Mutating a nanobody against a thioredoxin-like fold protein

The target is a thioredoxin-like fold domain-containing protein from Candidatus Saccharibacteria: MRAVVVYKEHSDHAREVTQYLDDFHRQTGKEIEQVDPDTRDGAAFCQVYDIVEYPTIIALDDDGRLLQQWRGTPLPLIDEVSYYV

The starting nanobody, numbered sequentially rather than by an antibody scheme: EVQLVESGGGLVQPGGSLRLSCAASGFTFRRYYMSWVRQAPGKGLEWIGRIGGRGTTDYNPSLKSLVTISRDNSKNTLYLQMNSLRAEDTATYYCAREAIGSYALAYWGQGTTVTVSS

The two are predicted to dock like this:
């Protein structure tokens, strides 16, 4: 299992997301993968998982199947996401 | 275009140490997990470990005591420190970037060769 956060680097929510990611790493010792929807690979990823709102966190199994999704703000509790990482 | 270029390989004596580098370009380096993989002559690929943008590491348990993976996000560079090298560590060493949302290694460097020999 892994978690992925999709957010735009130059957006109103970027600071909130990066703060959340720093807190997540500090509290859990784990990391959430970051995807920029404005890149070619990131846009393709968003099309596969139908991600149209930012920020969005998704949890995936090892085969890439969607296990959970948290759209928009507020960002989910760290413990909720860390279960999937 | 994603590019990964390994360097720092060469001849080293048994018991020696070596630090490999991987220069990354064409993507926002700090966002991605990076891996090291090696292939000994005539053998299959052996995964060494991975490191996340914030420094989270995962290692192949059989190699964990011999290697340290690090990165410098300001230089877009991935490192592999190897210590106490033995002849069995002779291999081509590759850096790789994971595909988005997957453990699959989608982008590879050309490799750098390490030879451990007297």
């Amino acid at each position: 299992m892994r978690a992925v956060v999709v957010y735009k680097e130059h957006s109103d929510h970027a600071r909130e997301v990066t703060q959340y990611l720093d807190d997540f790493h500090r509290q859990t010792g784990k990391e959430i993968e970051q995807v920029d929807p404005d890149t070619r690979d990131g846009a393709a990823f968003c099309q596969v998982y139908d991600i149209v709102e930012y920020p969005t966190i998704i949890a995936l199994d090892d085969d890439g199947r969607l296990l959970q999704q948290w759209r928009g703000t507020p960002l989910p509790l760290i413990d909720e996401v860390s279960y999937y990482v | 275009e994603v590019q990964l270029v390994e360097s720092g390989g060469g001849l080293v004596q048994p018991g020696g140490s070596l630090r490999l580098s991987c220069a990354a370009s064409g993507f926002t380096f700090r966002r991605y997990y990076m891996s090291w993989v090696r292939q000994a002559p005539g053998k299959g690929l052996e995964w060494i470990g991975r490191i996340g943008g914030r420094g989270t590491t995962d290692y192949n348990p059989s190699l964990k005591s011999l290697v340290t993976i690090s990165r410098d996000n300001s230089k877009n560079t991935l490192y592999l420190q190897m210590n106490s090298l033995r002849a069995e560590d002779t291999a081509t060493y590759y850096c790789a970037r994971e595909a988005i949302g997957s453990y699959a290694l989608a982008y590879w460097g050309q490799g750098t060769t390490v030879t451990v020999s007297s």

All structures and outcomes here are computed predictions, and none has been measured.

The predicted effect of Y33→R/G101→V on affinity is detrimental. In CDR1, the arginine trades packing on target E31 for a salt bridge with target E33. In CDR3, valine keeps the backbone hydrogen bond to target E33 and adds contacts with target R2 and F45. However, binder R97 loses its salt bridge to target D41. Neither mutation can be blamed separately.

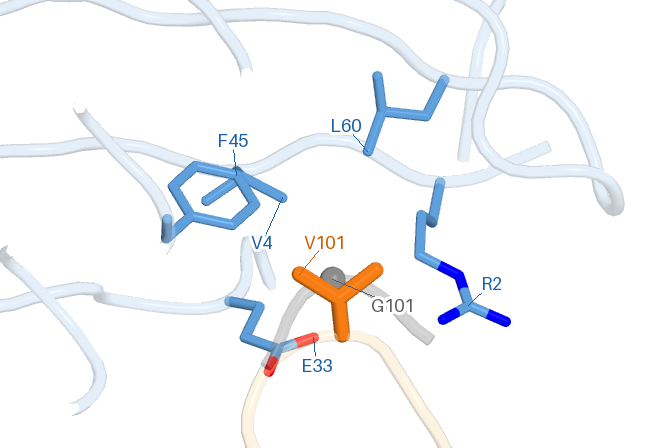
G101→V near target R2, E33 and F45, with the old side chain gray, the new one orange and target residues blue. Dashes in these pictures mark polar contacts in a single prediction; the text follows the consensus of the predictions, so the two can differ.

With G53→N/S102→V, in CDR2 and CDR3, the nanobody is expected to bind far less readily. Both positions keep their backbone hydrogen bonds, to target E31 and R2 respectively, but binder R31 and R54 lose hydrogen bonds to target V35 and H25. The loops may shift, though the contacts hardly explain so large a drop.

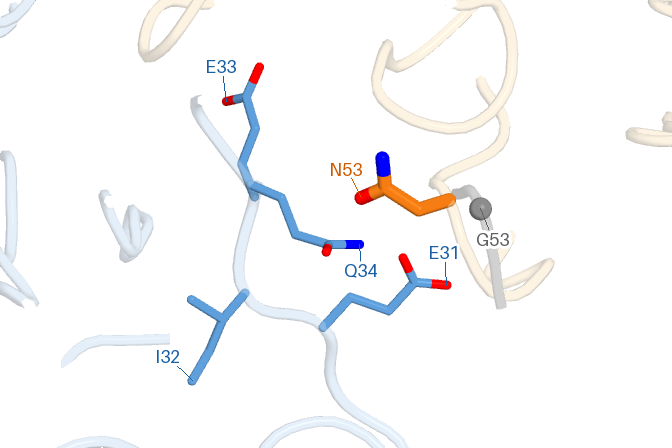
G53→N beside target E31, I32, E33 and Q34.

G55→R, in CDR2, leaves predicted binding on par with the working design, still the starting sequence, and is not kept. The backbone hydrogen bond to target E31 survives, while the added charge finds no partner.

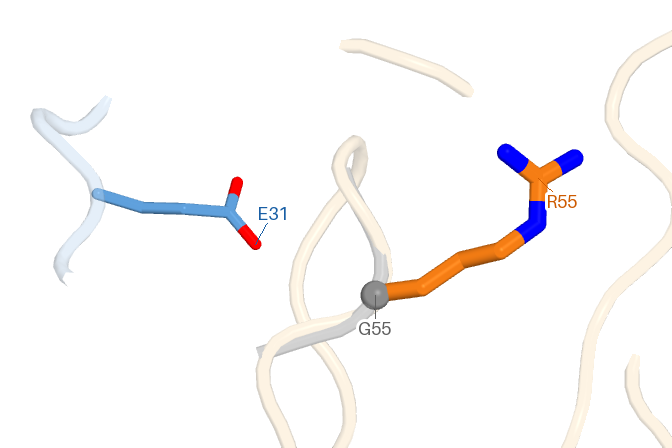
G55→R beside target E31.

G101→I is detrimental to computed affinity. Isoleucine rests against target F45, but glycine's backbone hydrogen bond to target E33 disappears, as does the salt bridge from binder R31 to target E9. A side chain here probably crowds CDR3 where it approaches the target's strand.

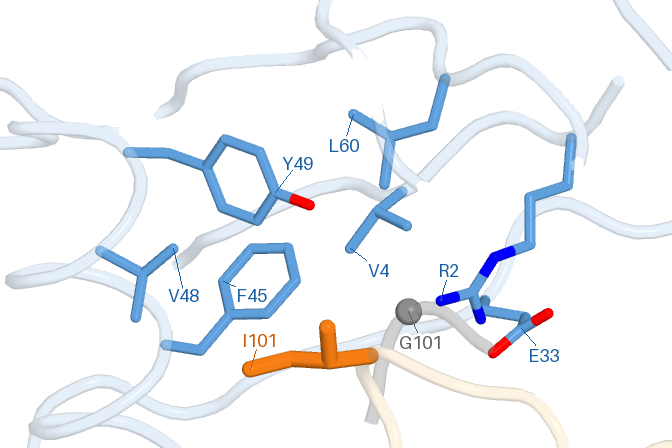
G101→I among target R2, E33, F45 and V48.

Carrying T56→I/R97→Y, the binder is predicted to engage less readily. In CDR2, isoleucine lies against target H25, K30 and E31 but lacks the hydroxyl with which threonine bonded to H25 and E31. In CDR3, tyrosine gives up the salt bridge to target D41 and finds no stable replacement. Either polar loss could matter.

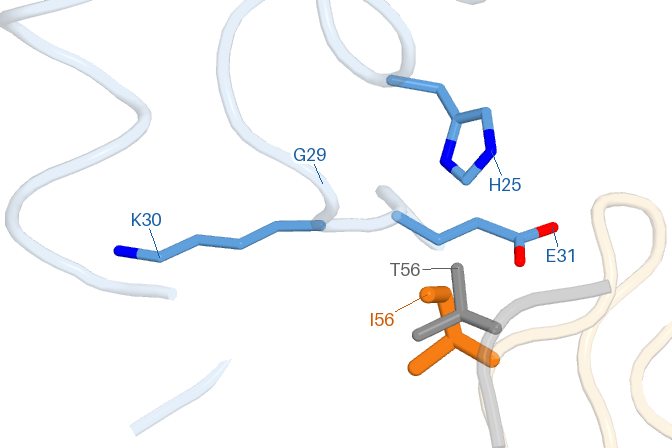
T56→I near target H25, K30 and E31.

In modelled binding, R54→Y/I100→F is superior to the working design and replaces it. In CDR2, tyrosine keeps arginine's contacts with L21 and H25 on a target helix, exchanging the salt bridge with target D22 for hydrogen bonds to its side chain and backbone. In CDR3, phenylalanine covers target V35, D41 and F45, as isoleucine did, and also reaches G42. Flat rings plausibly suit both surfaces, but the credit cannot be divided.

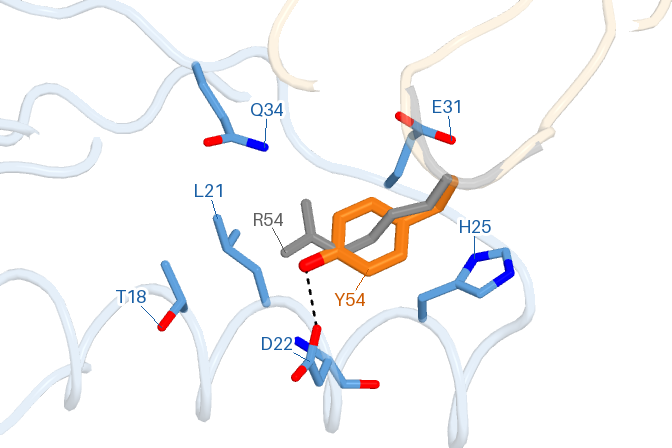
R54→Y beside target L21, D22, H25 and E31.

The expected effect of G52→R on affinity is beneficial, and it is carried forward. Glycine at this CDR2 position only grazed target E31, whereas arginine lies against it, without forming a salt bridge. Binder Y32 gains a hydrogen bond to target D41, and binder Y33 gains one to the backbone of target E33, so part of the benefit may come from reseating CDR1.

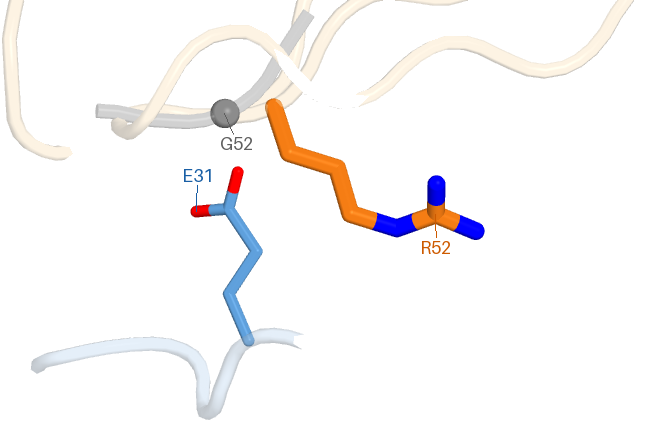
G52→R beside target E31.

With G101→W, the model has the nanobody binding far less readily. Like isoleucine, tryptophan reaches target F45 at the expense of the backbone bond to target E33. The newly gained hydrogen bonds of binder Y32 and Y33 also go, suggesting that bulk here disturbs the neighbouring loop.

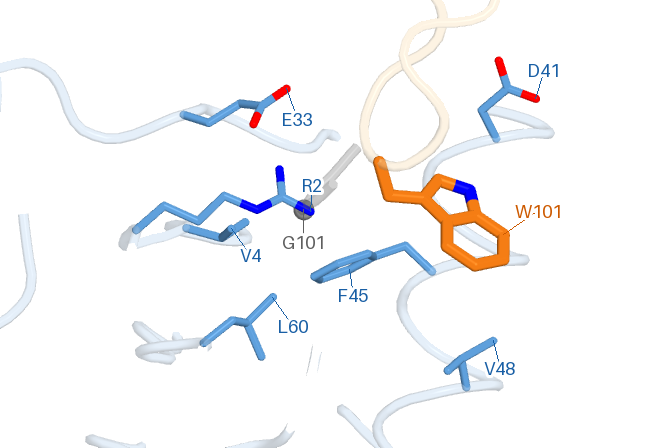
G101→W among target R2, E33, D41 and F45.

R52→G/S102→N makes predicted binding far inferior to that of the working design. Restoring glycine removes the packing against target E31, and asparagine loses serine's backbone hydrogen bond to target R2. Binder Y32 and Y33 again lose their hydrogen bonds. The reversal probably explains part of the drop, but asparagine's share is unknown.

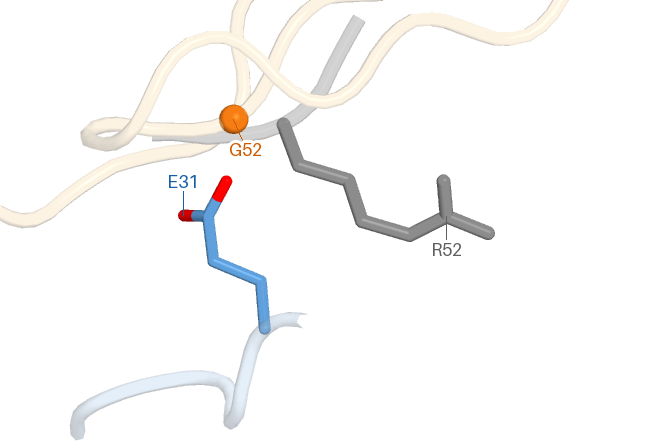
R52→G beside target E31.

E98→W, in CDR3, is strongly detrimental to modelled affinity. Glutamate formed a salt bridge with target R2, while tryptophan makes no lasting contact with the target. Binder Y33 also loses its hold on target R2 and the backbone of E33. Either the missing charge or the added bulk could be responsible.

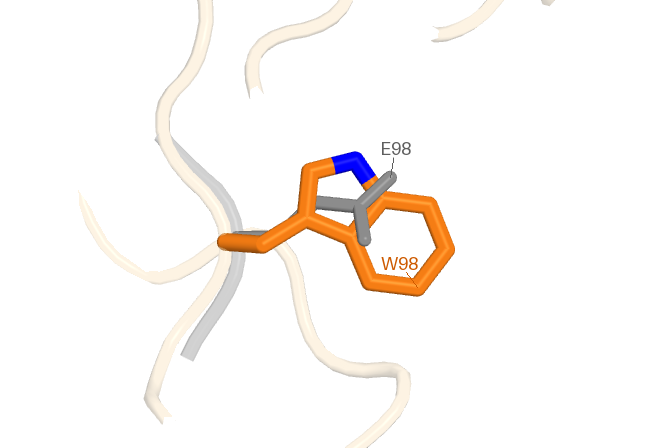
E98→W, with the old binder laid onto the new pose and no target residue close enough to draw.

After R31→L/Y54→T, the binder is expected to attach far less readily. In CDR1, R31 had a salt bridge to target E9 and a hydrogen bond to target Y7, neither of which a leucine side chain can supply. Threonine is much smaller than the ring that covered target L21 and H25. The variant cannot be placed reliably on the target, so its own contacts are unknown.

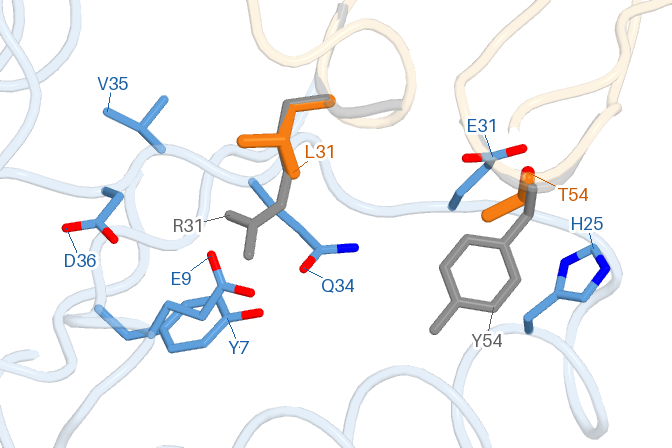
R31→L/Y54→T laid onto the earlier design's pose, near target Y7, E9, H25 and E31.

R30→K/Y33→N, both in CDR1, leaves the binder far behind the working design in computed binding. The nanobody docks differently, with lysine pairing with target D22 where arginine paired with target E9. Asparagine retains none of tyrosine's contacts with target R2 and E33. With the whole pose changed, neither mutation can be singled out.

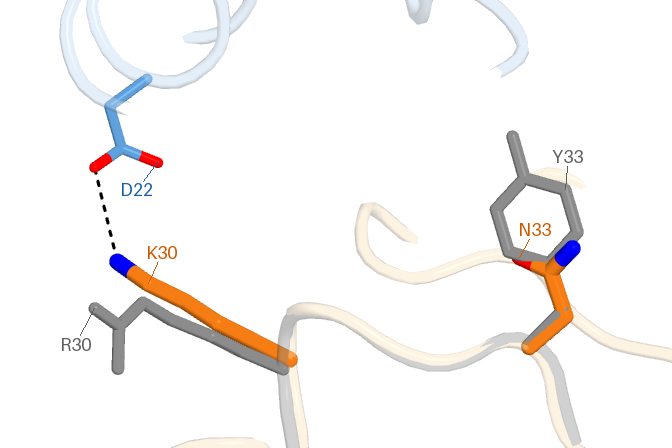
R30→K/Y33→N with target D22, the old binder laid onto the new pose.

The predicted effect of Y33→F on affinity is strongly detrimental. The ring still touches target E33, but without the hydroxyl it cannot bond to that residue's backbone, and it loses contact with target R2. Binder G55 and T56 also lose their backbone bonds to target E31, so the hydroxyl may help keep CDR2 seated.

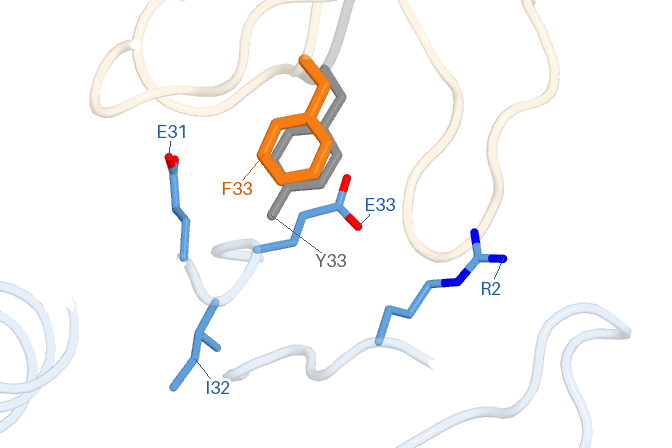
Binder Y33→F near target R2, E31 and E33.

With A99→S/F100→W, both in CDR3, the nanobody is predicted to bind more readily, and this becomes the working design. Serine, like alanine, scarcely reaches the target. Tryptophan keeps contact with target E33, V35 and D41, leaves F45, and takes in D36 and G42. The broader ring is a tempting explanation, although serine could contribute by shaping the loop. Binder R30 and R31 also gain hydrogen bonds to target Q34 and the backbone of Y7, respectively.

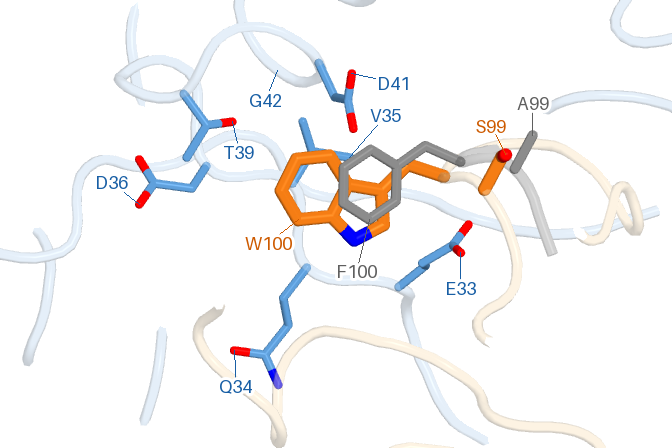
A99→S/F100→W near target E33, V35, D36, D41 and G42.

R52→Y/G55→K is expected to make binding inferior to that of the working design. Tyrosine lies against target E31 as arginine did, but lysine loses glycine's backbone bond to it, and binder T56 stops packing there. Since position 55 accepted arginine earlier, a long positive side chain is not a sufficient explanation.

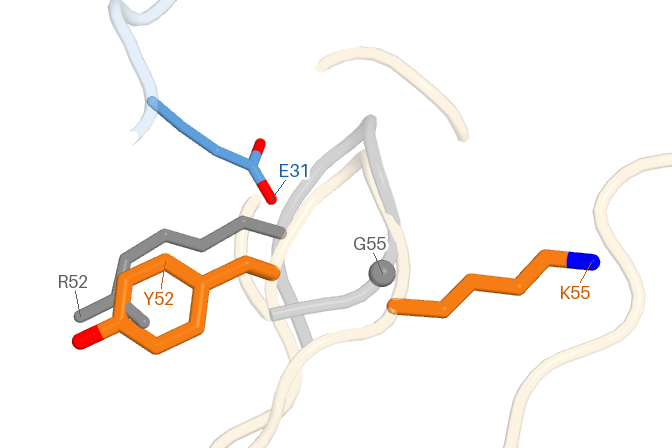
R52→Y/G55→K beside target E31.

Y54→W/G101→L has a detrimental effect on computed affinity. Tryptophan still covers target L21 and H25 and reaches Q34, but lacks tyrosine's hydrogen bonds to target D22. Leucine meets target F45 and V48 while losing the backbone bond to target E33. Given the earlier results at 101, leucine alone might account for the decline.

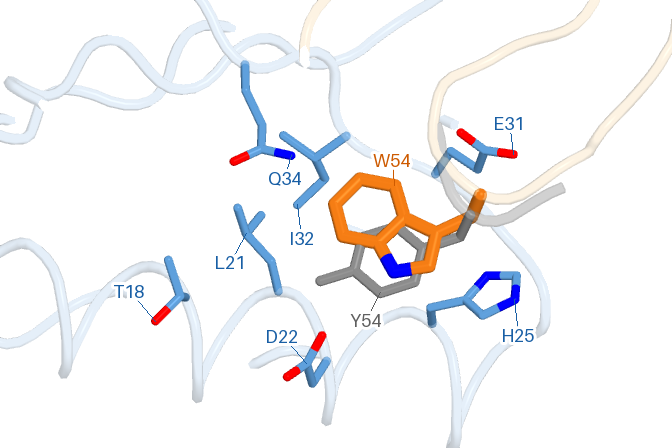
Y54→W near target L21, D22, H25 and Q34.

Bearing Y54→L/Y103→R, the binder is modelled to engage far less readily. Leucine retains target H25 and E31 but loses L21 and D22. In CDR3, arginine gains a salt bridge with target E33, yet puts a positive charge beside target R2, against which tyrosine had rested. Reduced coverage of the helix and charge repulsion are both plausible costs.

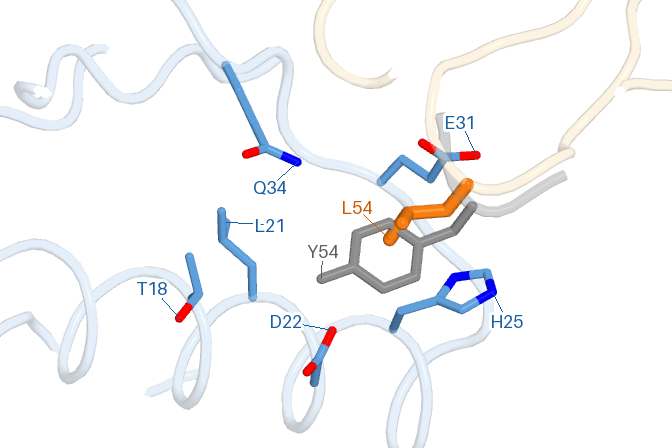
Y54→L near target L21, D22, H25 and E31.

Y33→F, now alongside binder S99 and W100, is inferior to the working design in predicted binding. Phenylalanine touches target E31 and E33, but the bond to the backbone of E33 disappears again, together with the backbone bonds from binder G55 and T56 to target E31. The penalty is milder than before, but again points to the hydroxyl.

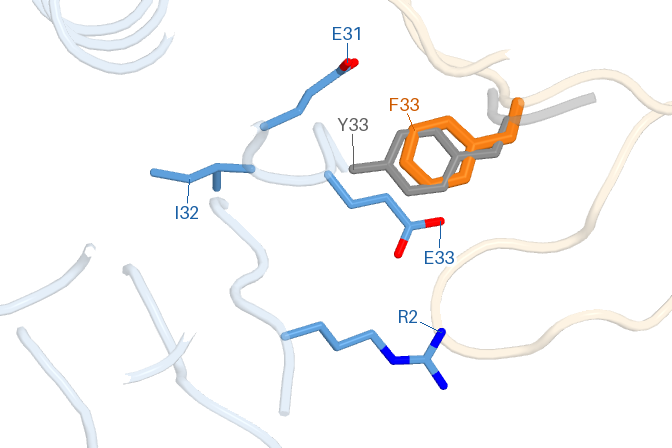
Binder Y33→F beside target R2, E31, I32 and E33.

The expected effect of W100→Y on affinity is detrimental. Tyrosine keeps most of tryptophan's contacts, giving up target D36 and regaining F45, while the hydrogen bond from binder R31 moves from the backbone of target Y7 to its side chain. This isolated comparison favors tryptophan, perhaps because its larger ring spans the patch toward target D36.

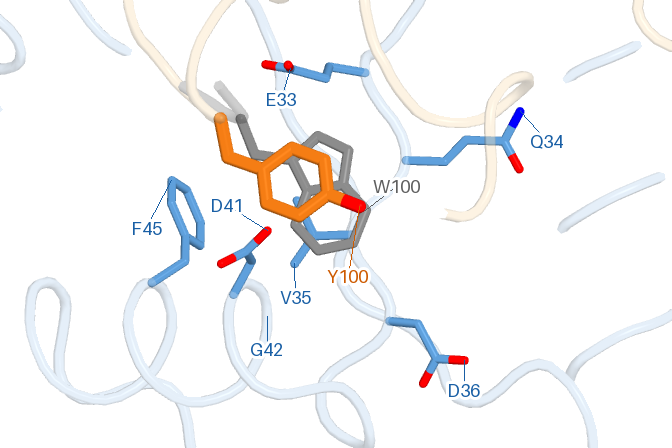
W100→Y among target V35, D36, D41 and F45.

The best design overall carries G52→R/R54→Y/A99→S/I100→W. Its predicted binding is far better than that of the starting nanobody, and its interface is modelled with confidence.

Its sequence is: EVQLVESGGGLVQPGGSLRLSCAASGFTFRRYYMSWVRQAPGKGLEWIGRIRGYGTTDYNPSLKSLVTISRDNSKNTLYLQMNSLRAEDTATYYCARESWGSYALAYWGQGTTVTVSS

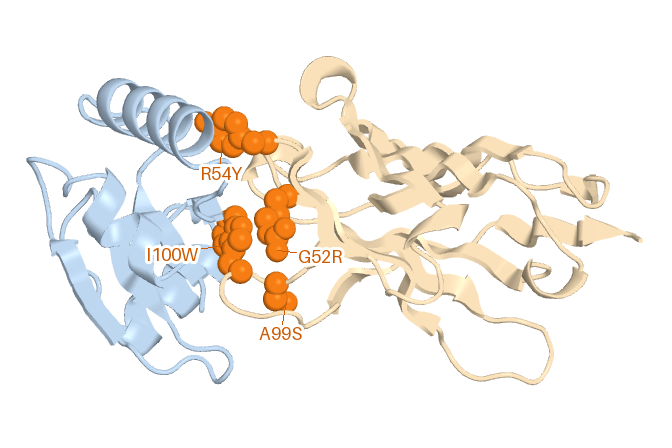
The final complex, with the target pale blue, the binder pale orange and side chains that differ from the start as orange spheres.

The predictions favor a binder that brings its backbone close to target E31, E33 and R2, using positions 53 to 56, 101 and 102, and supports those hydrogen bonds with aromatic side chains. They prefer tryptophan at 100, over target V35, D36, D41 and G42, and tyrosine at 33, whose hydroxyl reaches the target backbone. Arginine at 52 improves on glycine beside target E31. Tyrosine at 54 combines packing on the helix with hydrogen bonds to target D22, although it was only ever changed alongside another position. Binder R30, R31 and R97 supply positive charge opposite target E9 and D41.

The predictions argue against hydrophobic side chains in place of binder G101, even when they reach target F45, and against removing the hydroxyl of binder Y33. Tryptophan at 98 is also disfavored, although the glutamate's salt bridge is not among the final contacts. More tentatively, from paired mutations, they favor keeping binder G53, T56 and S102, and avoiding a positive charge at 103 beside target R2.